# Side-chain substitutions in a minibinder against a Flavobacterium CheY-like protein

The target is the chemotaxis protein CheY, or a CheY-like receiver (REC) domain, from Flavobacterium.

Target sequence: MKDPKLLFYLDDDRDDLTFFKDAAAQLGHLVTTYTNAPDLMLDLNLAAEKPHAIFLDVHMPLVNGEEILAVLKQSNDWKNIPVVMISGAYPKKLVKQYTDSGADYLMKKRSTMPDLKTAIDEALQSLPMTSV

Starting minibinder sequence: SKNLPDNYFIHSMSKKDVLILSKTTKVLGASKDPKERALANKLRKLIMKPGATGKDFAKVIEEVVAQVDMDGLLKKIGVTAKEFSDFYNNLLQ

This is the structural model for those sequences.
């Protein structure tokens, strides 16, 4: 049995947040969800325990997911937290863009619970180990 | 990184003051009053704005003090009026 992971997920779509949280919970993980980047940033600044991974939706109307990725990866405190981008599609330009900005994994959105659970498991297994 | 300086204001704040900002923003953002939600959104914009200054935050906090039931807010965030005043004054430093 895997150890529970603490995950953060930022998406302005509450249905996507709920769906992901339910899937991750069935895998035994704890998810804190955010509808806005400032709340995520505040919690990261305050957190006594860092999340195992941060999941970022690409399509958010107020803040570009790439900008948030850059903020996370430029911080000495947060750059080692793995970041998974979530999108419905990945044209070659976006793959290069996110990879160059330091994304640790690019996950496609899934519309069924079994596919989403598999995608979350694959993403987490592909991440580098978090270490001191 | 030396390529893009980290100039988000929360990185210069004490952990105590970040906690007060966080709780204030969350309580106002959950309010039934649209004026209080608008104040939360102003704070959120500043949190994500490179180059925002303590004075920028202080101006929004002054609006909060002027428009919000402060006894109710302070009770919900769990700080005294002195602690909140210290938070405000630190924004001006």
């Amino acid at each position: 049995m895997k150890d529970p992971k603490l995950l953060f997920y930022l998406d302005d779509d509450r249905d996507d947040l709920t769906f992901f949280k339910d899937a991750a919970a069935q895998l035994g993980h704890l998810v804190t969800t955010y509808t806005n980047a400032p709340d995520l940033m505040l919690d990261l600044n305050l957190a006594a325990e860092k999340p195992h991974a941060i999941f970022l939706d690409v399509h958010m109307p107020l803040v570009n997911g790439e900008e948030i990725l850059a903020v996370l990866k430029q911080s000495n405190d947060w750059k080692n937290i793995p970041v998974v981008m979530i999108s419905g599609a990945y044209p070659k330009k976006l793959v290069k863009q996110y990879t160059d900005s330091g994304a640790d994994y690019l996950m496609k959105k899934r519309s069924t619970m079994p596919d989403l659970k598999t995608a979350i498991d694959e993403a987490l297994q592909s991440l580098p180990m978090t270490s001191v | 990184s030396k390529n893009l300086p980290d100039n988000y204001f929360i990185h210069s704040m004490s952990k105590k003051d970040v906690l007060i900002l966080s709780k204030t923003t969350k309580v106002l953002g959950a309010s039934k009053d649209p004026k209080e939600r608008a104040l939360a959104n102003k704070l959120r914009k500043l949190i994500m704005k490179p180059g925002a200054t303590g004075k920028d935050f202080a101006k929004v906090i002054e609006e909060v003090v002027a428009q919000v039931d402060m006894d109710g807010l302070l009770k919900k965030i769990g700080v005294t009026a002195k602690e909140f005043s210290d938070f405000y004054n630190n924004l001006l430093q």

The structures and binding outcomes described here are all computed predictions, with no experimental measurement behind them.

## 1. Ser22Gly

Ser22Gly removes a side chain in the binder's first helix that rests against target Leu42. Modelled in complex with the target, the mutant is a weaker binder than the parent sequence, meaning the best design so far, and is set aside. No reliable pose emerges; the lost contact or glycine's low helix propensity may be responsible in this background.

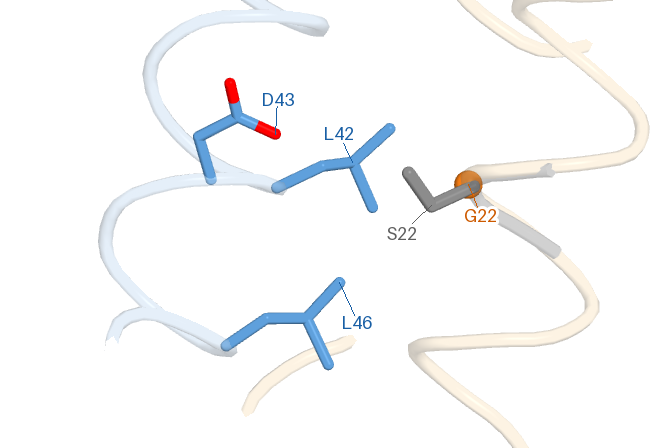
Ser22Gly beside target Leu42, Asp43 and Leu46, with the old side chain in gray, the new residue in orange and target residues in blue. Here and below, any dashes link polar atoms that lie close in one sampled model; the text goes by what most predictions agree on, which may be fewer bonds.

## 2. Leu4Ser, Arg44Tyr and Ile47Tyr

Leu4Ser changes a loop residue with no steady target contact, while Arg44Tyr and Ile47Tyr alter the second helix. Binder Arg44 meets target Asn36 and Pro38 and forms a salt bridge with Asp39; binder Ile47 lies against target Pro38 and Leu42. The mutant is predicted to engage the target far less strongly than the parent sequence. It cannot be placed with confidence, plausibly because a charge pair is lost and two rings crowd target Pro38.

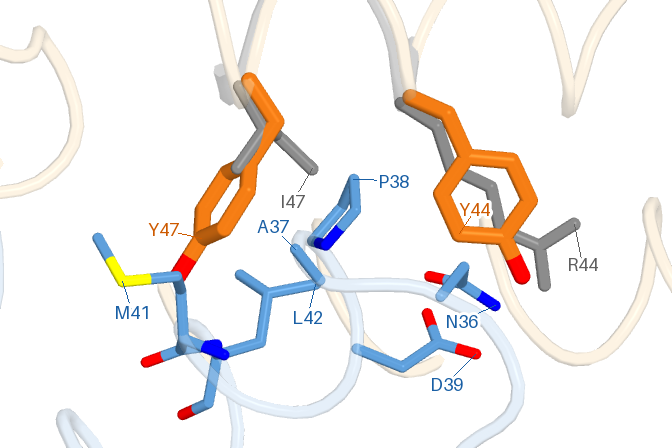
Arg44Tyr and Ile47Tyr laid onto the parent's pose, near target Pro38, Asp39 and Leu42.

## 3. Thr25Val and Ile47Val

Thr25Val replaces a first-helix residue lacking steady contact, and Ile47Val shortens the side chain against target Pro38 and Leu42. The computed effect on binding is an improvement, and both substitutions enter the parent sequence. Binder Val47 keeps both partners, Val25 grazes target Asp39, and binder Leu21 now reaches target Leu42. The helices may settle more comfortably around that leucine, although neither substitution can be credited alone.

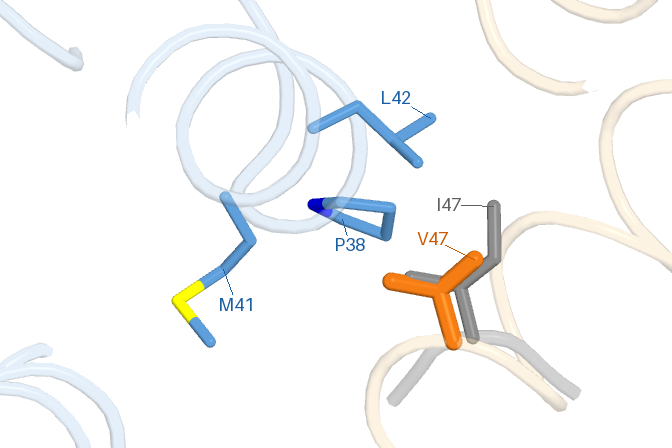
Ile47Val with target Pro38, Met41 and Leu42.

## 4. Arg44Leu

Arg44Leu puts a neutral side chain where the binder's arginine touches target Pro38 and pairs with Asp39. Predicted target engagement is greatly reduced relative to the parent sequence, and no dependable pose is found. Leucine can offer nonpolar contact but cannot reach out to pair with a carboxylate, so this isolated substitution suggests that the salt bridge matters.

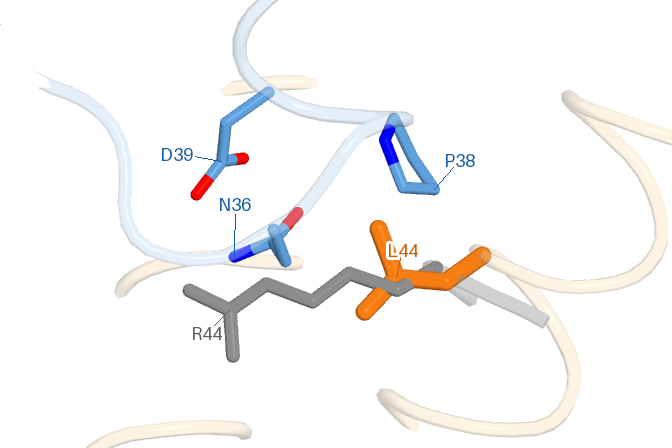
Arg44Leu with target Asn36, Pro38 and Asp39.

## 5. Leu19Ala and Ser22Gly

Leu19Ala and Ser22Gly trim first-helix residues that contact target Leu46 and Leu42, respectively. In the model, this mutant is a far weaker binder than the parent sequence. Its placement is uncertain. Thinning adjacent helical turns may remove more packing than the rest of this particular interface can make up for.

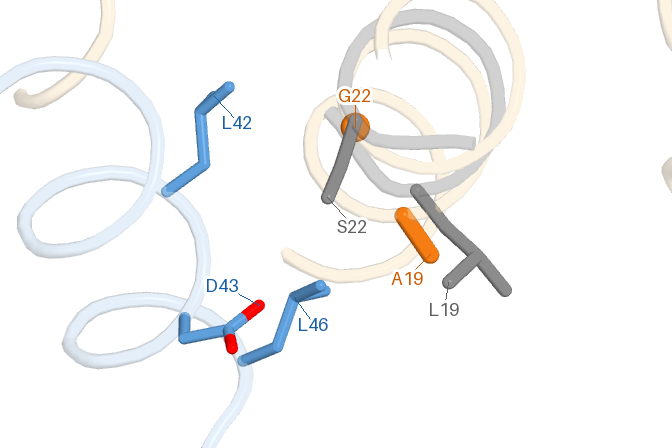
Ser22Gly and Leu19Ala with target Leu42, Asp43 and Leu46.

## 6. Pro5Leu, His11Phe and Ser22Gly

Pro5Leu and His11Phe alter the binder's N-terminal loop, where Pro5 brushes target Gln74 and His11 lies against target Trp78; Ser22Gly removes the serine beside target Leu42. The mutant is predicted to engage the target more strongly than the parent sequence, and all three substitutions are carried forward.

Binder Leu5 now covers target Val71, Gln74 and Ser75, Phe11 spans target Val71 and Trp78, and Gly22 skims target Leu42 and Leu46. Binder Leu4 gains contact with target Ala70 and Val71 and a backbone hydrogen bond to Gln74. In exchange, binder Ile10 leaves target Met41, binder Val18 leaves target Leu46, and binder Lys15 loses a hydrogen bond to target Asn45. Since Ser22Gly alone is unfavorable in mutant 1, the gain probably comes from the more hydrophobic loop.

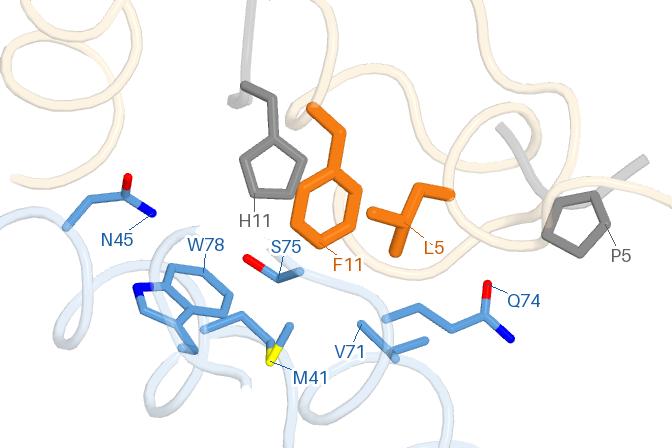
His11Phe and Pro5Leu with target Val71, Gln74, Ser75 and Trp78.

## 7. Leu19Trp and Leu21Glu

Leu19Trp and Leu21Glu replace first-helix leucines that meet target Leu46 and Leu42, respectively. The predicted effect on binding, judged against the parent sequence, is a large reduction. No convincing complex forms. Tryptophan may be too bulky here, and glutamate would bring a charge against a nonpolar side chain; either could account for the loss.

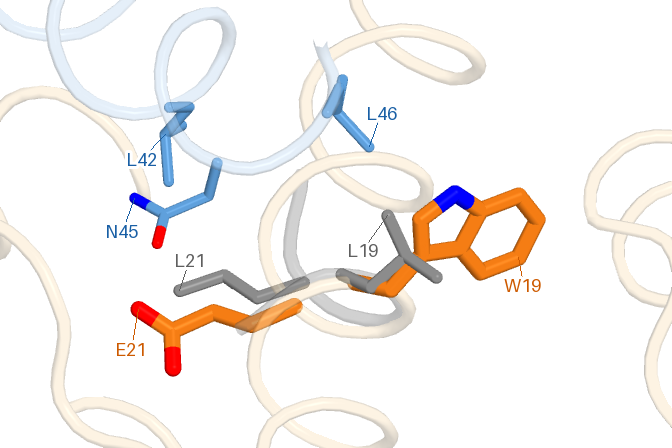
Leu19Trp and Leu21Glu superposed on the parent's pose, near target Leu42, Asn45 and Leu46.

## 8. Tyr8Val, Phe11Val and Val47Leu

Tyr8Val removes a loop ring that hydrogen-bonds to target Glu67 and touches Val71, and Phe11Val removes another against target Val71 and Trp78. Val47Leu enlarges the residue beside target Pro38 and Leu42. Computed engagement falls far below that of the parent sequence, leaving the pose unresolved. The short valines probably cannot cover the surface that the rings do, though the leucine may also fit poorly.

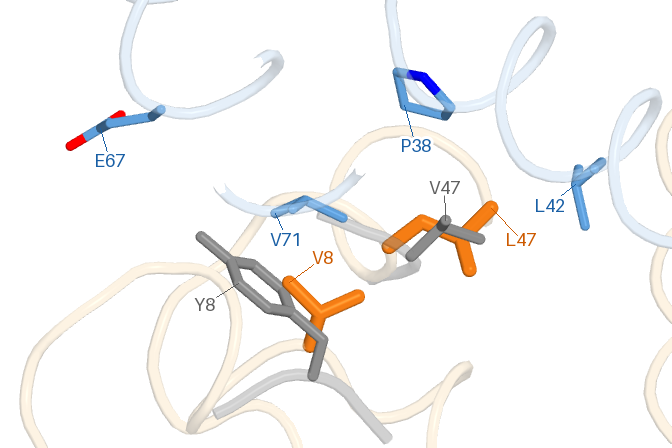
Val47Leu and Tyr8Val with target Pro38, Leu42, Glu67 and Val71.

## 9. Leu4Ala, Phe11Leu and Lys26Arg

Leu4Ala shortens a loop residue lying across target Ala70, Val71 and Gln74, and Phe11Leu replaces the ring against target Val71 and Trp78. Lys26Arg changes the first helix's salt-bridge partner for target Asp43. The modelled mutant is a much weaker binder than the parent sequence, with no trustworthy pose. Because arginine preserves the charge, diminished loop packing seems the likelier cause.

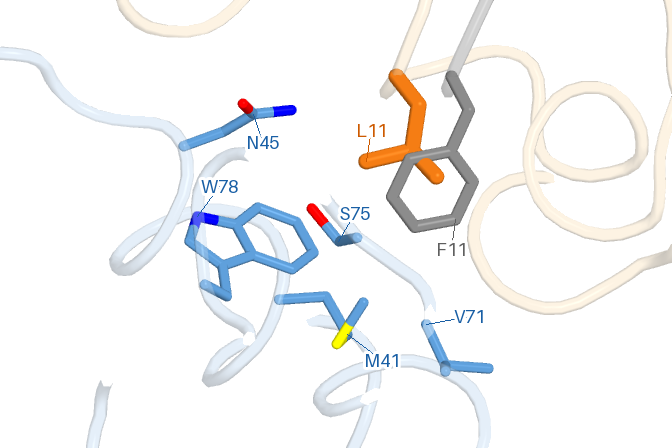
Phe11Leu with target Met41, Val71 and Trp78.

## 10. Val18Phe, Leu19Tyr and Lys23Glu

Val18Phe, Leu19Tyr and Lys23Glu all fall in the binder's first helix, where Val18 meets target Asn45 and the other two meet target Leu46. The mutant is expected to engage the target far less strongly than the parent sequence. Its contacts cannot be assigned reliably. The rings may hold the helix away from the target, and the glutamate could be repelled by target Asp43.

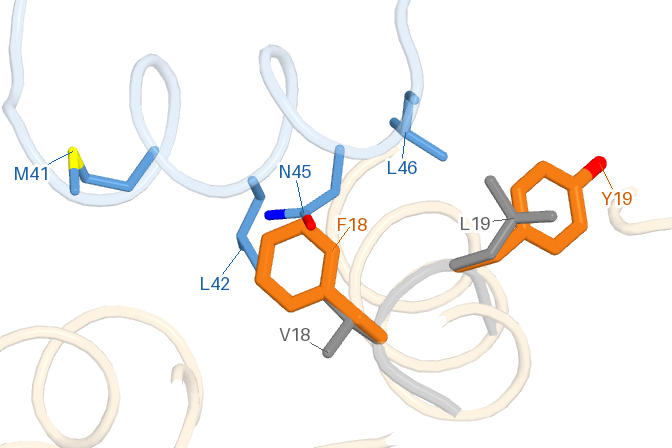
Val18Phe and Leu19Tyr laid onto the parent's pose, near target Leu42, Asn45 and Leu46.

## 11. Val18Phe and Arg44Trp

Val18Phe enlarges the residue against target Asn45, while Arg44Trp replaces the arginine that lies on target Pro38 and pairs with Asp39. The computed effect on binding is a large reduction from the parent sequence. No settled pose results. Losing the salt bridge could suffice, as Arg44Leu suggests, so this mutant says little about the phenylalanine itself.

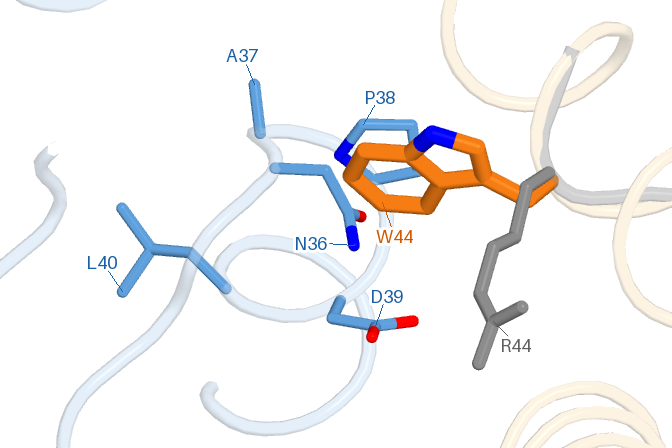
Arg44Trp superposed on the parent's pose, near target Asn36, Pro38 and Asp39.

## 12. Val47Phe and Met48Phe

Val47Phe and Met48Phe alter neighbors in the binder's second helix, the former touching target Pro38 and Leu42, the latter target Ala37 and Pro38. Predicted engagement is sharply reduced relative to the parent sequence, and the binder finds no clear position. Both sites remain hydrophobic, which points to shape: the space around target Pro38 may not accommodate two rigid rings.

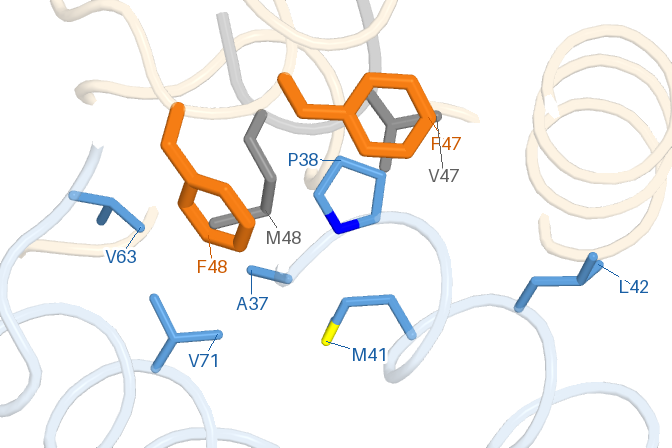
Met48Phe and Val47Phe with target Ala37, Pro38, Met41 and Leu42.

## 13. Phe11His, Gly22Ala and Asn41Asp

Phe11His restores histidine where the binder meets target Val71 and Trp78, and Gly22Ala adds a methyl group where it skims target Leu42 and Leu46. Asn41Asp changes a second-helix residue without steady contact. Modelled with the target, the mutant is a weaker binder than the parent sequence.

Binder His11 keeps only target Trp78, Ala22 rests on target Leu42, and binder Asp41 remains unengaged. Binder Ile10 gains target Met41 and Leu42, and binder Val18 gains target Leu46, but binder Lys23, Val25 and Arg44 lose packing against target Leu46, Leu42 and Asp39, respectively. The more polar histidine may suit target Val71 poorly, although such widespread shifts obscure the cause.

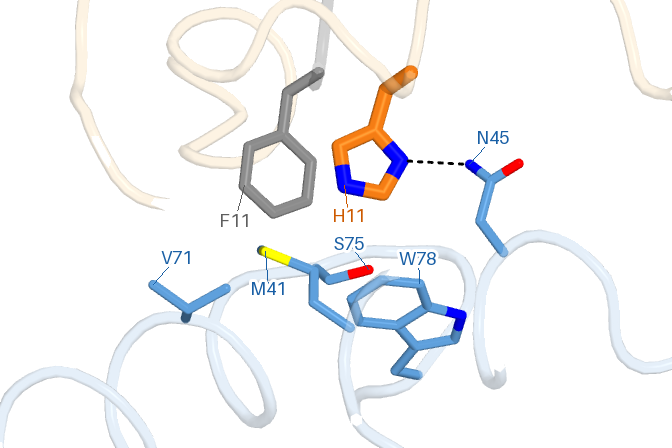
Phe11His with target Met41, Val71 and Trp78.

## 14. Phe11Tyr

Phe11Tyr adds just a hydroxyl to the loop ring against target Val71 and Trp78. The mutant is predicted to engage the target far less strongly than the parent sequence. Without a credible pose the reason is conjectural, but the ring's tip may occupy a snug, largely nonpolar site where a hydroxyl lacks room or a hydrogen-bond partner.

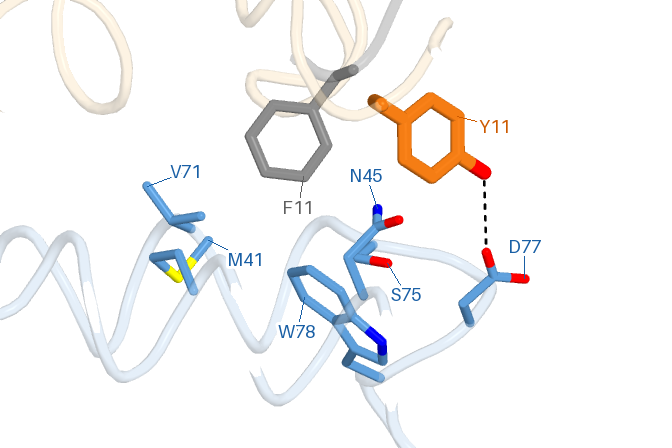
Phe11Tyr with target Met41, Val71, Asp77 and Trp78.

## 15. Leu4Val and Phe11Lys

Leu4Val shortens the residue on target Ala70, Val71 and Gln74, and Phe11Lys replaces the ring on target Val71 and Trp78. The predicted effect on binding, against the parent sequence, is a large reduction. The complex is poorly defined. Burying lysine's charge would probably be costly, consistent with the other replacements of binder Phe11, and valine's shorter reach may add to the loss.

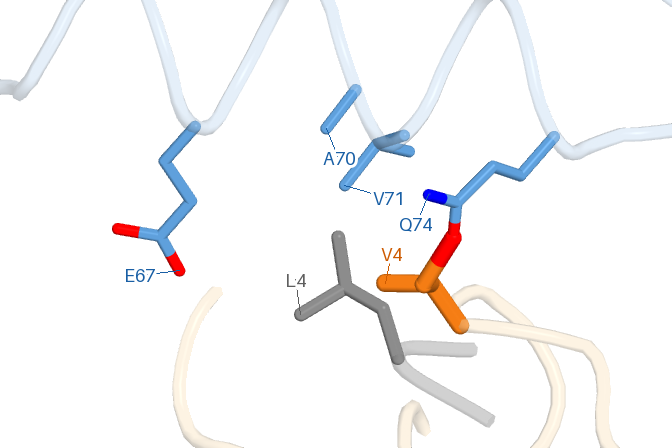
Leu4Val with target Glu67, Ala70, Val71 and Gln74.

## 16. Val18Trp and Met48Gln

Val18Trp enlarges the side chain facing target Asn45, and Met48Gln makes the contact with target Ala37 and Pro38 polar. Computed engagement is greatly reduced relative to the parent sequence, and no pose can be trusted. The indole may crowd the target helix, while an amide is probably a poor match for alanine and proline.

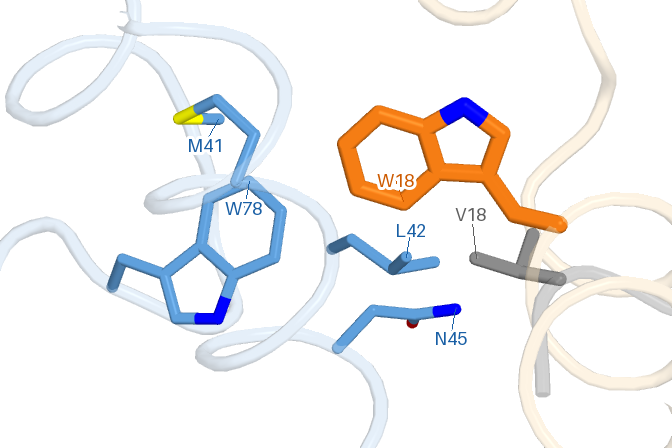
Val18Trp with target Met41, Leu42, Asn45 and Trp78.

## 17. Asn7Lys, Val18Leu and Ile77Met

Asn7Lys in the loop and Ile77Met in the fourth helix change residues without steady contacts, while Val18Leu extends the side chain against target Asn45. The modelled mutant is a stronger binder and becomes the parent sequence.

Binder Leu18 stays on target Asn45, Lys7 just reaches target Glu67, and binder Met77 has no steady partner; binder Leu4 loses its backbone hydrogen bond to target Gln74. These contacts do not readily explain the gain. Leucine's greater helix propensity or a loose attraction between lysine and glutamate could contribute.

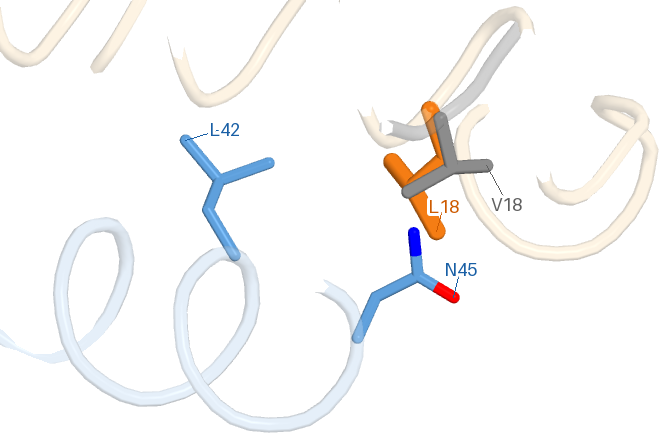
Val18Leu with target Leu42 and Asn45.

## 18. Leu19Ala

Leu19Ala, now on its own, trims the first-helix leucine lying against target Leu46. The mutant is predicted to engage the target more strongly than the parent sequence, and the substitution is retained. Binder Ala19 only brushes target Asn45 and Leu46, but binder Leu5 gains packing against target Ser75, and Phe11 against target Met41.

A smaller residue may let the loop seat more closely. The same Ala19 and Gly22 pair fares badly in mutant 5, so its value appears to depend on the substitutions acquired since.

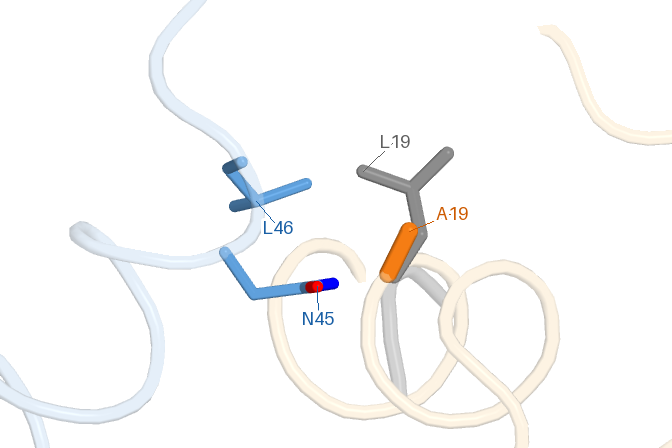
Leu19Ala with target Asn45 and Leu46.

## 19. Leu5His and Val25Ile

Leu5His changes the loop residue covering target Val71, Gln74 and Ser75, and Val25Ile enlarges a first-helix residue on target Leu42. The computed effect on binding is a large reduction, and the parent sequence stands. Binder His5 retains only target Ser75, while Ile25 grazes target Asp39 and Leu42. Binder Lys15 loses its backbone hydrogen bond with target Asn45 and its salt bridge with Asp77, and binder Leu21 leaves target Leu42. Either substitution may shift the binder enough to loosen these other contacts.

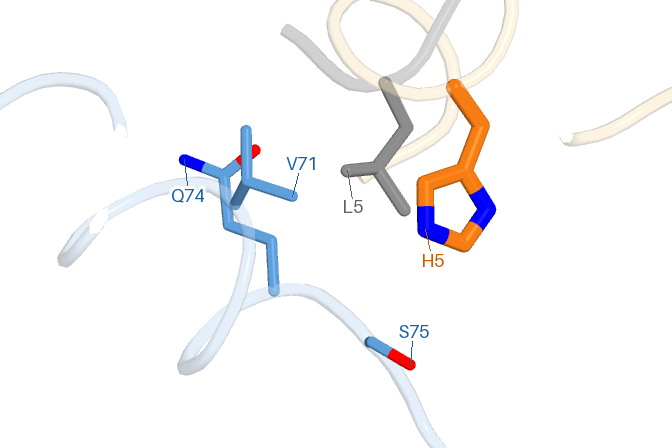
Leu5His with target Val71, Gln74 and Ser75.

## The resulting design and the target's preferences

The best design is mutant 18, predicted to bind far better than the starting sequence through a confidently modelled interface. It carries Pro5Leu, Asn7Lys, His11Phe, Val18Leu, Leu19Ala, Ser22Gly, Thr25Val, Ile47Val and Ile77Met.

Final sequence: SKNLLDKYFIFSMSKKDLAILGKTVKVLGASKDPKERALANKLRKLVMKPGATGKDFAKVIEEVVAQVDMDGLLKKMGVTAKEFSDFYNNLLQ

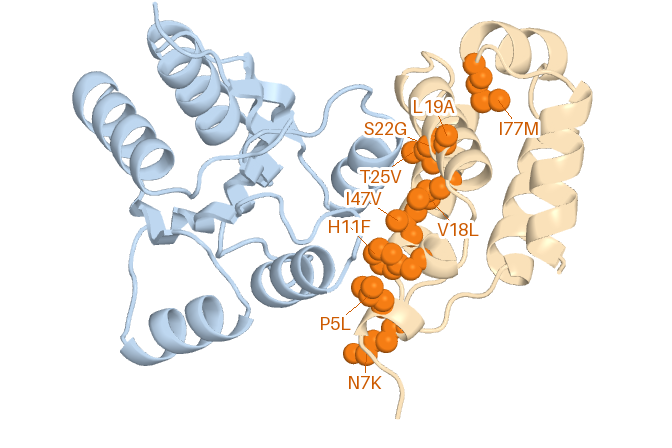
The whole final complex, with the target in pale blue, the binder in pale orange and side chains that differ from the start as orange spheres.

The predictions favor a largely hydrophobic binder loop over target Val71, with leucines at positions 4 and 5, a tyrosine at 8 that hydrogen-bonds to target Glu67, and a phenylalanine at 11 that also meets target Met41 and Trp78. On the helices, they favor moderately sized nonpolar residues: binder Leu18, Leu21, Val25 and Val47 around target Leu42, and binder Val47 and Met48 on target Pro38. Positive side chains complete the interface, with binder Arg44, Lys26 and Lys15 pairing with target Asp39, Asp43 and Asp77, respectively.

The clearest changes to avoid are removing binder Arg44 and replacing binder Phe11, even with tyrosine. Aromatic residues at binder positions 18, 19, 47 and 48, and polar ones at 5, 21 and 48, also appear unfavorable, though they are tested only in combinations. Small residues at binder positions 19 and 22 appear in favored designs only alongside the more hydrophobic loop, so the predictions support trimming this helix only where the rest of the interface is already well packed.